The target is a KH domain-containing protein from Halobacteria.

Target sequence: MTKEPIEVLDDLANQVADEFEAYRQPDEFKDVSLVIENSDEERPTLIVHVDREDAESLADRIEEFLREHGARTERERHSATDVRVLATVD

Starting nanobody, numbered sequentially along the chain: QVQLQESGGGLVQAGGSLRLSCAASGSISGPYIMGWYRQAPGKEREFVAAISSRGSTKYADSVKGRFTISRDNAKNTVYLQMNSLKPEDTAVYYCAVLTFNPDEDDYWGQGTQVTVSS

Predicted structure:
């Protein structure tokens, strides 16, 4: 059964959460967060926001994981510690 | 909004077993993880076990092989089976939901006391 792109990205978001979950205390700052942007004018995009000291290194691992699972990735670098990985699927 | 209700705590002798339950009501946006944390008097709250919506599990080293986390998606309930209990397991156990959406808070239960007598 062929899934729609947004369903594929939802599955990927859960897989990223499983693979890269930080065992943070509840109510601590979310140094890794996930959101799917879905608009009528653009294809659905999974955004993984990494905001911590090793952001570039962690983003490397997240991008590799996403690409291994069939996504195309781009990176938006806001600072050395504030990076966003954007993922799409066909 | 999500509300969490723990149950199953109590007093048990060392070597015994208890099963904790955490029932969740409401809905959560995006990916999340349900888990158990515990806090003993005078200590920091520590991670015990977690289970993802996909069923992937993780455990603190101190409980591996003794505790098992599981979930029943139909009941939206997470369980913690605690075997071979030791006095050091004495704590208040909290169910938690860790959310990944930046606009949603995490959720806590009120806690359930587990006391393991020697």
């Amino acid at each position: 059964m062929t899934k729609e792109p947004i369903e594929v990205l939802d599955d990927l978001a859960n897989q990223v959460a499983d693979e890269f979950e930080a065992y943070r205390q509840p109510d601590e700052f979310k140094d890794v967060s996930l959101v799917i942007e879905n608009s009528d004018e653009e294809r659905p995009t999974l955004i993984v926001h990494v905001d911590r000291e090793d952001a570039e290194s962690l983003a490397d691992r997240i991008e590799e994981f996403l690409r291994e699972h069939g996504a195309r990735t781009e990176r938006e670098r806001h600072s050395a510690t504030d990076v966003r990985v954007l993922a799409t699927v066909d | 909004q999500v509300q969490l209700q723990e149950s199953g705590g109590g007093l048990v002798q060392a070597g015994g077993s208890l099963r904790l339950s955490c029932a969740a009501s409401g809905s959560i946006s995006g990916p999340y993880i349900m888990g158990w944390y515990r806090q003993a008097p005078g200590k920091e709250r520590e991670f015990v076990a977690a289970i993802s919506s996909r069923g992937s599990t993780k455990y603190a080293d101190s409980v591996k092989g003794r505790f098992t986390i599981s979930r029943d998606n139909a009941k939206n309930t997470v369980y913690l089976q605690m075997n071979s209990l030791k006095p050091e397991d004495t704590a208040v156990y909290y169910c938690a939901v860790l959310t990944f959406n930046p606009d949603e808070d995490d959720y806590w239960g009120q806690g359930t006391q587990v006391t393991v007598s020697s």

All structures and binding outcomes here are computed predictions, and none comes from an experiment.

## Design 1

R54L/F100V/D106K is predicted to impair binding severely relative to the starting nanobody, the first baseline. In that baseline, R54 in CDR2 rests against target N14 and Q15. In CDR3, F100 packs against target A17, E21 and L34 and pairs its backbone with L34, while D106 forms a salt bridge with target R24.

The variant has no reliable placement, so its contacts are unknown. Valine offers much less surface than the ring, and lysine would put a positive charge beside R24. Either could explain the loss.

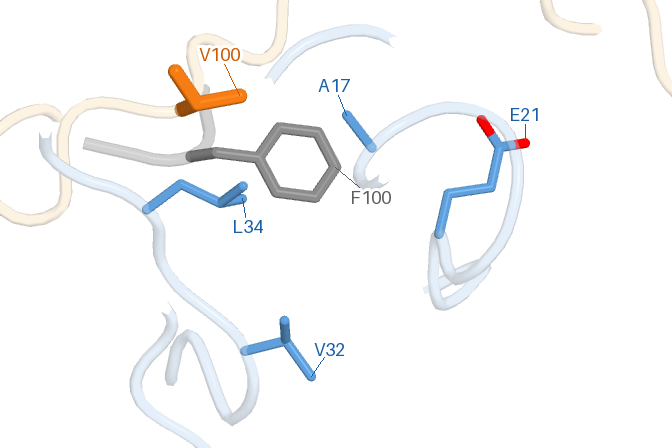
F100V laid onto the baseline pose, with the old side chain gray, the new one orange and target A17, E21, V32 and L34 blue. These views use one predicted model apiece and draw its polar contacts as dashes; some don't hold up in repeat predictions, and the text doesn't count them.

## Design 2

With I33N/S56Y, predicted affinity falls. I33 in CDR1 normally lies against target E21, and S56 in CDR2 only grazes target D18. Asparagine replaces a nonpolar packing surface with an amide, and tyrosine adds considerable bulk. The binder's position becomes uncertain, leaving open which matters more.

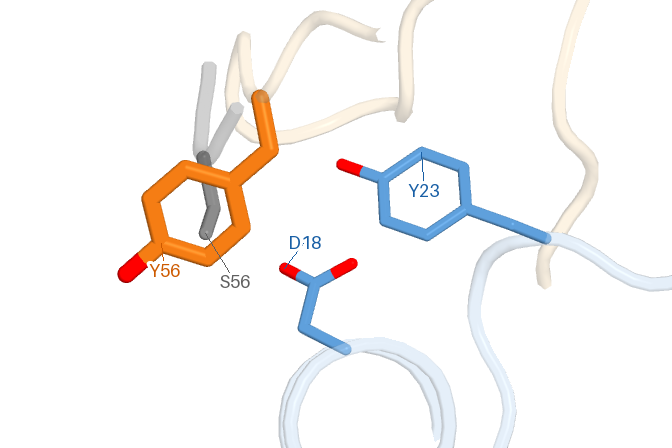
S56Y beside target D18 and Y23.

## Design 3

R54Y/F100L makes a far poorer predicted binder. No dependable pose shows whether tyrosine takes over R54's contacts with target N14 and Q15. Leucine keeps position 100 hydrophobic but lacks a broad, flat ring, which may be what the patch around target A17 and L34 needs.

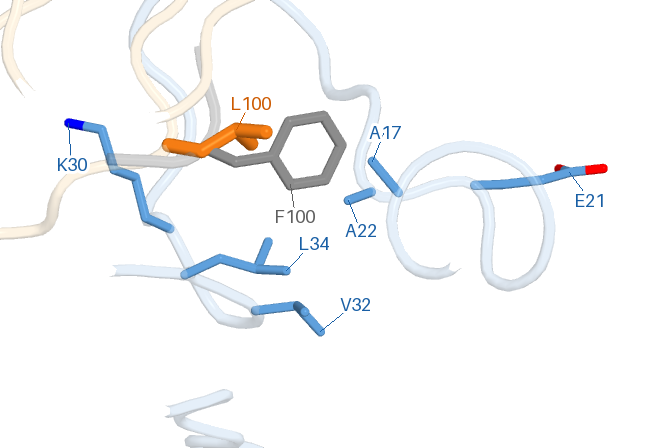
F100L among target A17, E21, A22, K30, V32 and L34.

## Design 4

S56A/F100G is predicted to destabilize the complex greatly, and the model cannot settle on a binding mode. Binder S56 has little contact to lose, so suspicion falls on F100G. Glycine removes the whole side chain that covers target A17 and L34, and its flexibility could loosen the backbone pairing with L34.

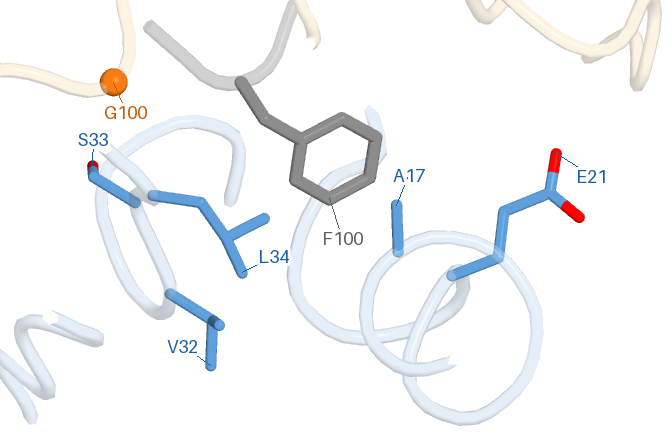
F100G with target A17, E21, V32, S33 and L34.

## Design 5

For I33T/T99S, the predicted effect is negative. T99 in CDR3 hydrogen-bonds to target R24 and K30 through its backbone, and to K30 through its side chain. Serine keeps the hydroxyl but loses a methyl that may help orient it. Threonine makes binder position 33 smaller and more polar beside target E21. With the pose unresolved, neither explanation can be checked, though both polar replacements of I33 accompany a loss.

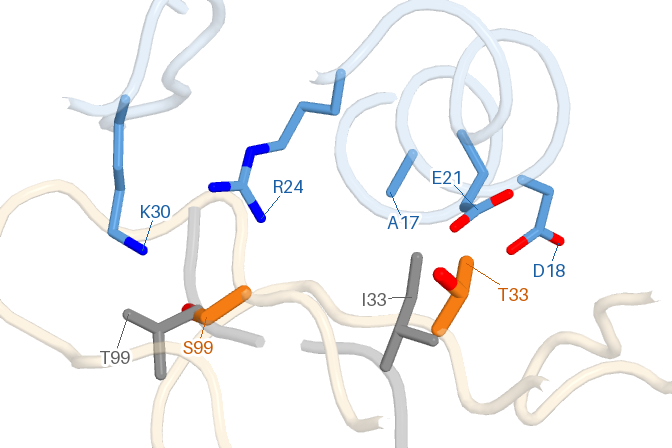
T99S and I33T near target A17, D18, E21, R24 and K30.

## Design 6

R54M/A96V is predicted to improve binding, and it becomes the baseline. M54 keeps the contact with target N14 and lies against D18 instead of Q15. At the base of CDR3, alanine hardly reaches target P26, whereas valine packs against it, a plausible gain from pairing nonpolar surfaces.

Binder S56 also gains a backbone hydrogen bond to target Y23. Against this, binder Y37 loses its hydrogen bond to the backbone of target R24, L98 stops packing on R24, and D106 comes away from P26. The credit cannot be divided between the swaps.

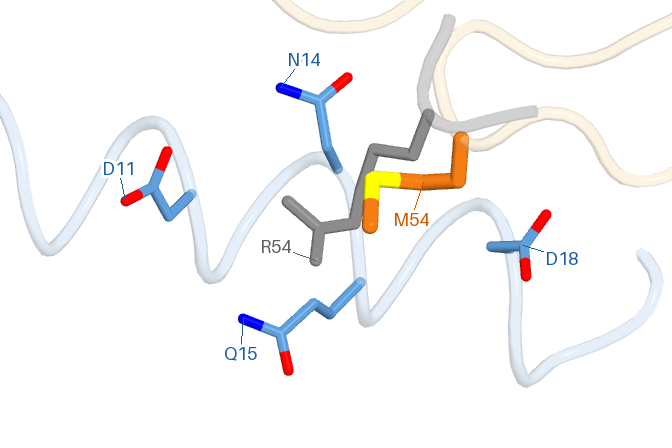
R54M alongside target D11, N14, Q15 and D18.

## Design 7

With M54N/F100L, predicted affinity falls steeply from the new baseline, where M54 lies on target N14 and D18, and F100 on target A17, A22 and L34. No trustworthy arrangement emerges. Both side chains shrink, and leucine at 100 again accompanies a large loss, now with a different partner swap.

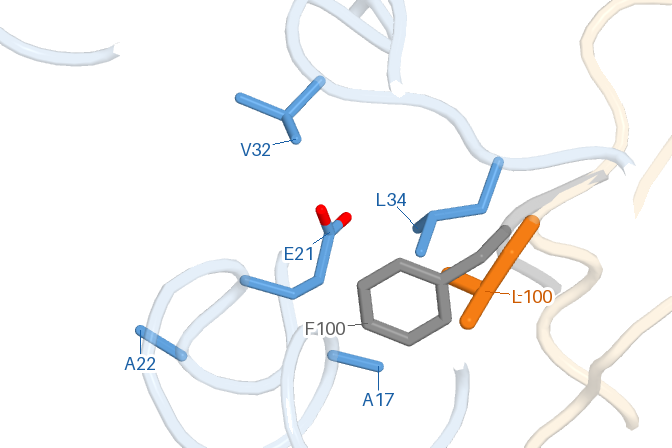
F100L beside target A17, E21, A22, V32 and L34.

## Design 8

F100R/D106N is predicted to impair binding heavily, and the docking is too uncertain to read. Arginine brings a charge to the largely nonpolar site of binder F100. Asparagine would relieve the repulsion between binder D106 and target D27, but it also gives up the salt bridge with target R24. Any benefit from that relief does not rescue the pair.

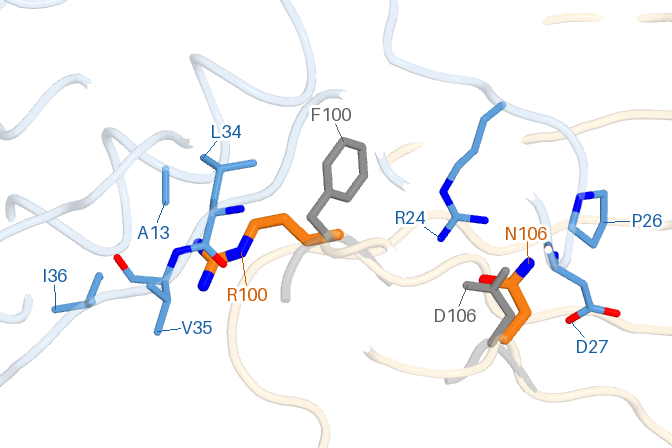
F100R and D106N laid onto the baseline pose, with target A13, R24, P26, D27, L34, V35 and I36.

## Design 9

M54N/N101H gives a poorer predicted binder. H101 in CDR3 keeps the backbone hydrogen bond to target K30 and adds packing on target V35. The shorter N54, however, gives up methionine's contacts with target N14 and D18 and merely brushes Q15. Binder S52 gains packing on D18, while I33 and S56 lose their contacts with target Y23.

The losses along CDR2 probably outweigh the gains. Design 7 shares M54N and fares much worse, which points toward F100L as an additional cost there.

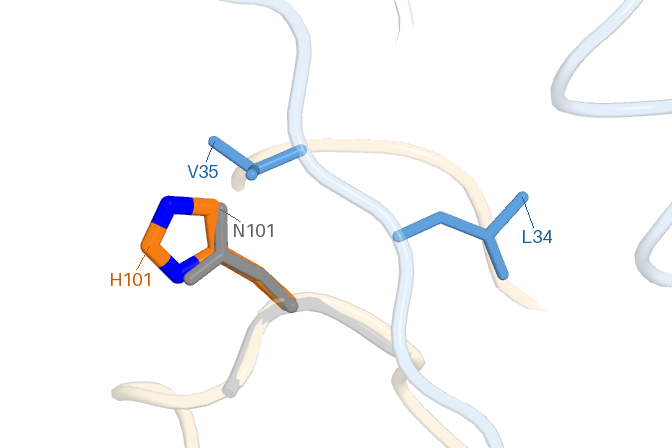
N101H next to target L34 and V35.

## Design 10

The predicted effect of K58T/L98F/T99L is strongly negative. In the baseline, K58 in CDR2 lies against target Y23, L98 in CDR3 sits on target P26, and T99 bonds to target R24 and K30. Threonine shortens the reach toward Y23, phenylalanine may crowd P26, and leucine has no hydroxyl for K30. These remain possibilities, since the variant finds no well-defined position.

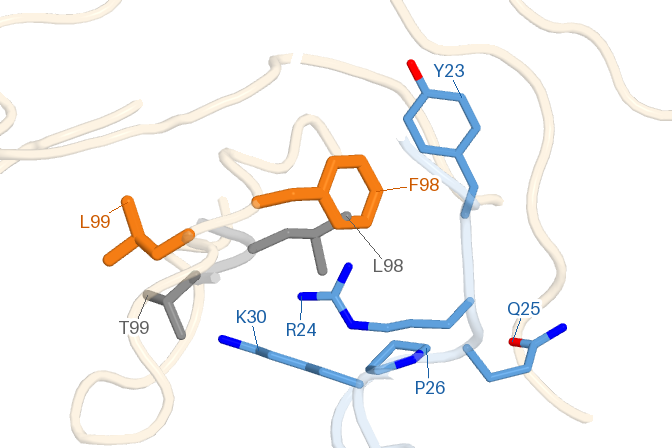
T99L and L98F with target Y23, R24, Q25, P26 and K30.

## Design 11

S53T/F100P is predicted to destabilize the complex severely, leaving no credible pose. Threonine could in principle preserve the hydrogen bond from binder S53 to target N14. Proline is the likelier problem: it removes the aromatic ring and has no backbone NH, which could disrupt the pairing with target L34.

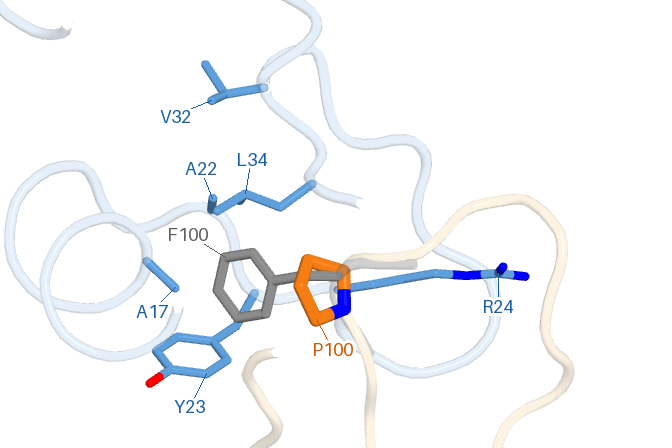
F100P among target A17, A22, Y23, R24, V32 and L34.

## Design 12

Under S52N/S56Y/L98W, predicted affinity falls sharply. Both CDR2 serines hydrogen-bond to target D18 in the baseline, and L98 rests on target P26. All the replacements are larger, so crowding is a reasonable guess, though the model offers no firm geometry to test it. Neither aromatic residue tried at binder position 98 appears in an improved design.

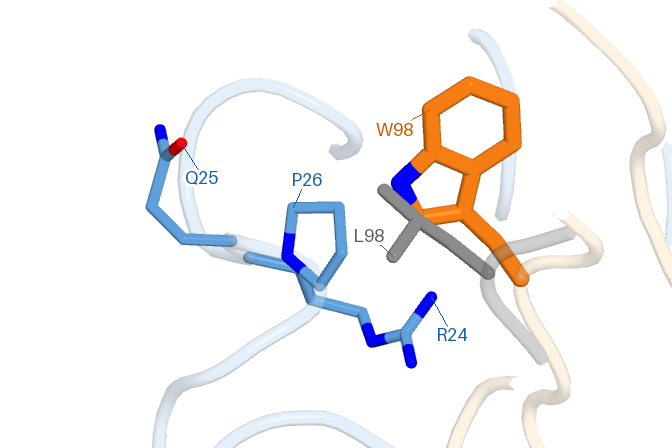
L98W beside target R24, Q25 and P26.

## Design 13

P31E/S52N/F100Q is a much poorer predicted binder, with no settled placement. P31 in CDR1 normally packs against A13, N14 and A17 on the target helix. Glutamate there adds negative charge near an already acidic surface, and glutamine at 100 makes a neighboring nonpolar contact polar. S52N may also disturb the hydrogen bond to target D18.

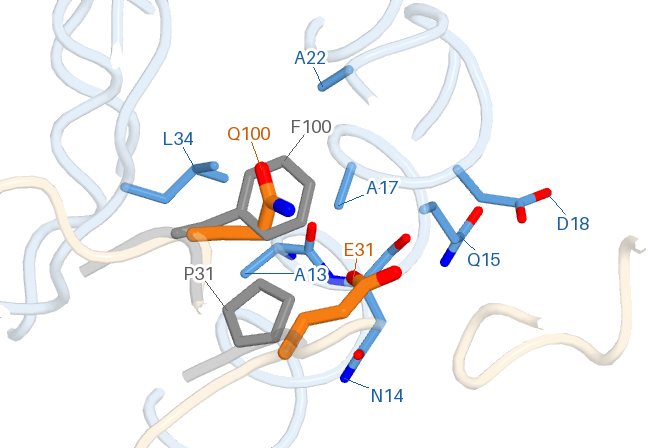
F100Q and P31E laid onto the baseline pose, with target A13, N14, Q15, A17, D18, A22 and L34.

## Design 14

With G30S/S56R/V96Y, predicted affinity rises, and all three swaps carry into the baseline. Glycine at binder position 30 in CDR1 has no consistent contact, whereas serine hydrogen-bonds to target N14. R56 replaces serine's hydrogen bonds to target D18 and Y23 with a closer engagement of D18, combining packing, a salt bridge and a hydrogen bond to its backbone.

Y96 continues to pack on target P26, and binder L98 regains target R24. The new polar contacts and the ring against proline could each contribute.

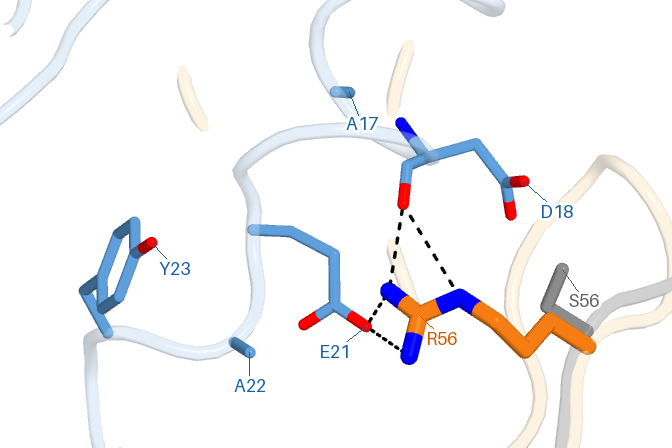
S56R with target A17, D18, E21, A22 and Y23.

## Design 15

S52G/S53R is predicted to stabilize the complex, and the baseline adopts both swaps. The serines give up their hydrogen bonds: G52 only skims target D18 and Y23, and R53 packs against target N14. Meanwhile, binder M54 and R56 gain backbone hydrogen bonds to D18, and binder P31 reaches target L34. Glycine may let CDR2 settle so that its backbone takes over the bonding to D18, but its effect is not separated from arginine's.

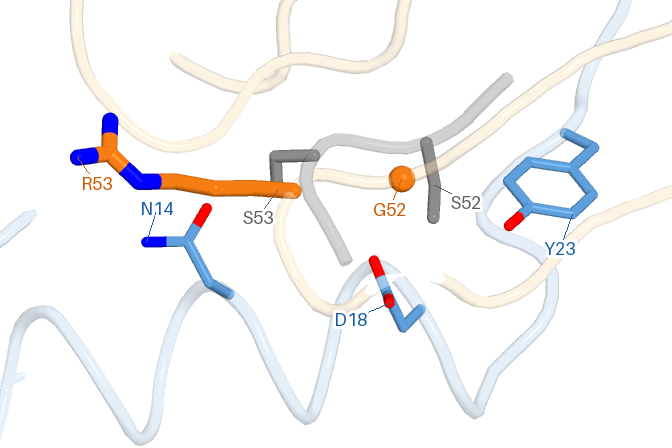
S53R and S52G near target N14, D18 and Y23.

## Design 16

For M54R/R56S, the predicted effect is positive, and both swaps are kept. R54 retains packing on target N14 and Q15, loses methionine's contacts with D18, and reaches target D11 to pack and form a salt bridge. S56 only packs on D18, surrendering arginine's hydrogen bonds to target D18 and Y23 and the salt bridge it has by now formed with target E19.

Binder R53 gains a salt bridge with target D10, I33 packs on target A17, and framework F47 on target Y23. Both swaps restore starting residues, so their value seems to depend on context. With G52 and R53 present, positive charge may be better placed toward D10 and D11.

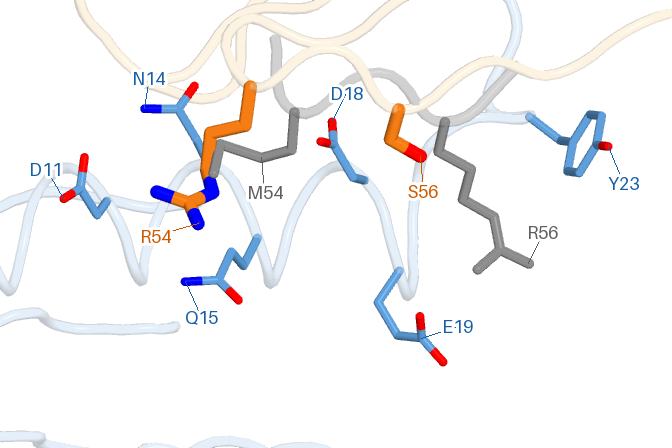
M54R and R56S with target D11, N14, Q15, D18, E19 and Y23.

## What the predictions favor

Design 16 is the best overall, a far better predicted binder than the start, with a confidently modelled interface. Its net swaps are G30S/S52G/S53R/A96Y.

Final sequence: QVQLQESGGGLVQAGGSLRLSCAASGSISSPYIMGWYRQAPGKEREFVAAIGRRGSTKYADSVKGRFTISRDNAKNTVYLQMNSLKPEDTAVYYCYVLTFNPDEDDYWGQGTQVTVSS

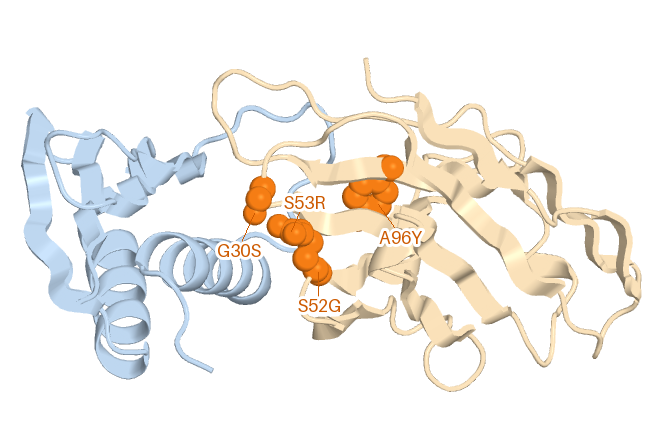
The final complex, with the target pale blue, the binder pale orange and side chains that differ from the start as orange spheres.

The predictions favor a nonpolar center, with binder F100 on target A17 and L34, its backbone paired with L34, and P31 and I33 alongside. Every design replacing F100 suffers a large predicted loss, although each also carries other swaps.

Along the target's acidic helix, they favor hydrogen-bond donors and long, positive side chains: binder S30 toward D10 and N14, R53 toward D10, and R54 toward D11. Glycine at 52 and serine at 56 suit this arrangement.

Target P26 favors hydrophobic or aromatic cover from binder Y96, L98 and framework Y37 and W108, while F47 and K58 cover target Y23. Target R24 and K30 are matched by T99's backbone and hydroxyl and D106's negative charge.

On the evidence of these combined swaps, the changes to avoid in the binder are replacing F100, making positions 31 or 33 polar, putting aromatic bulk at 56 or 98, shortening 54 to asparagine, and removing the charge at 106.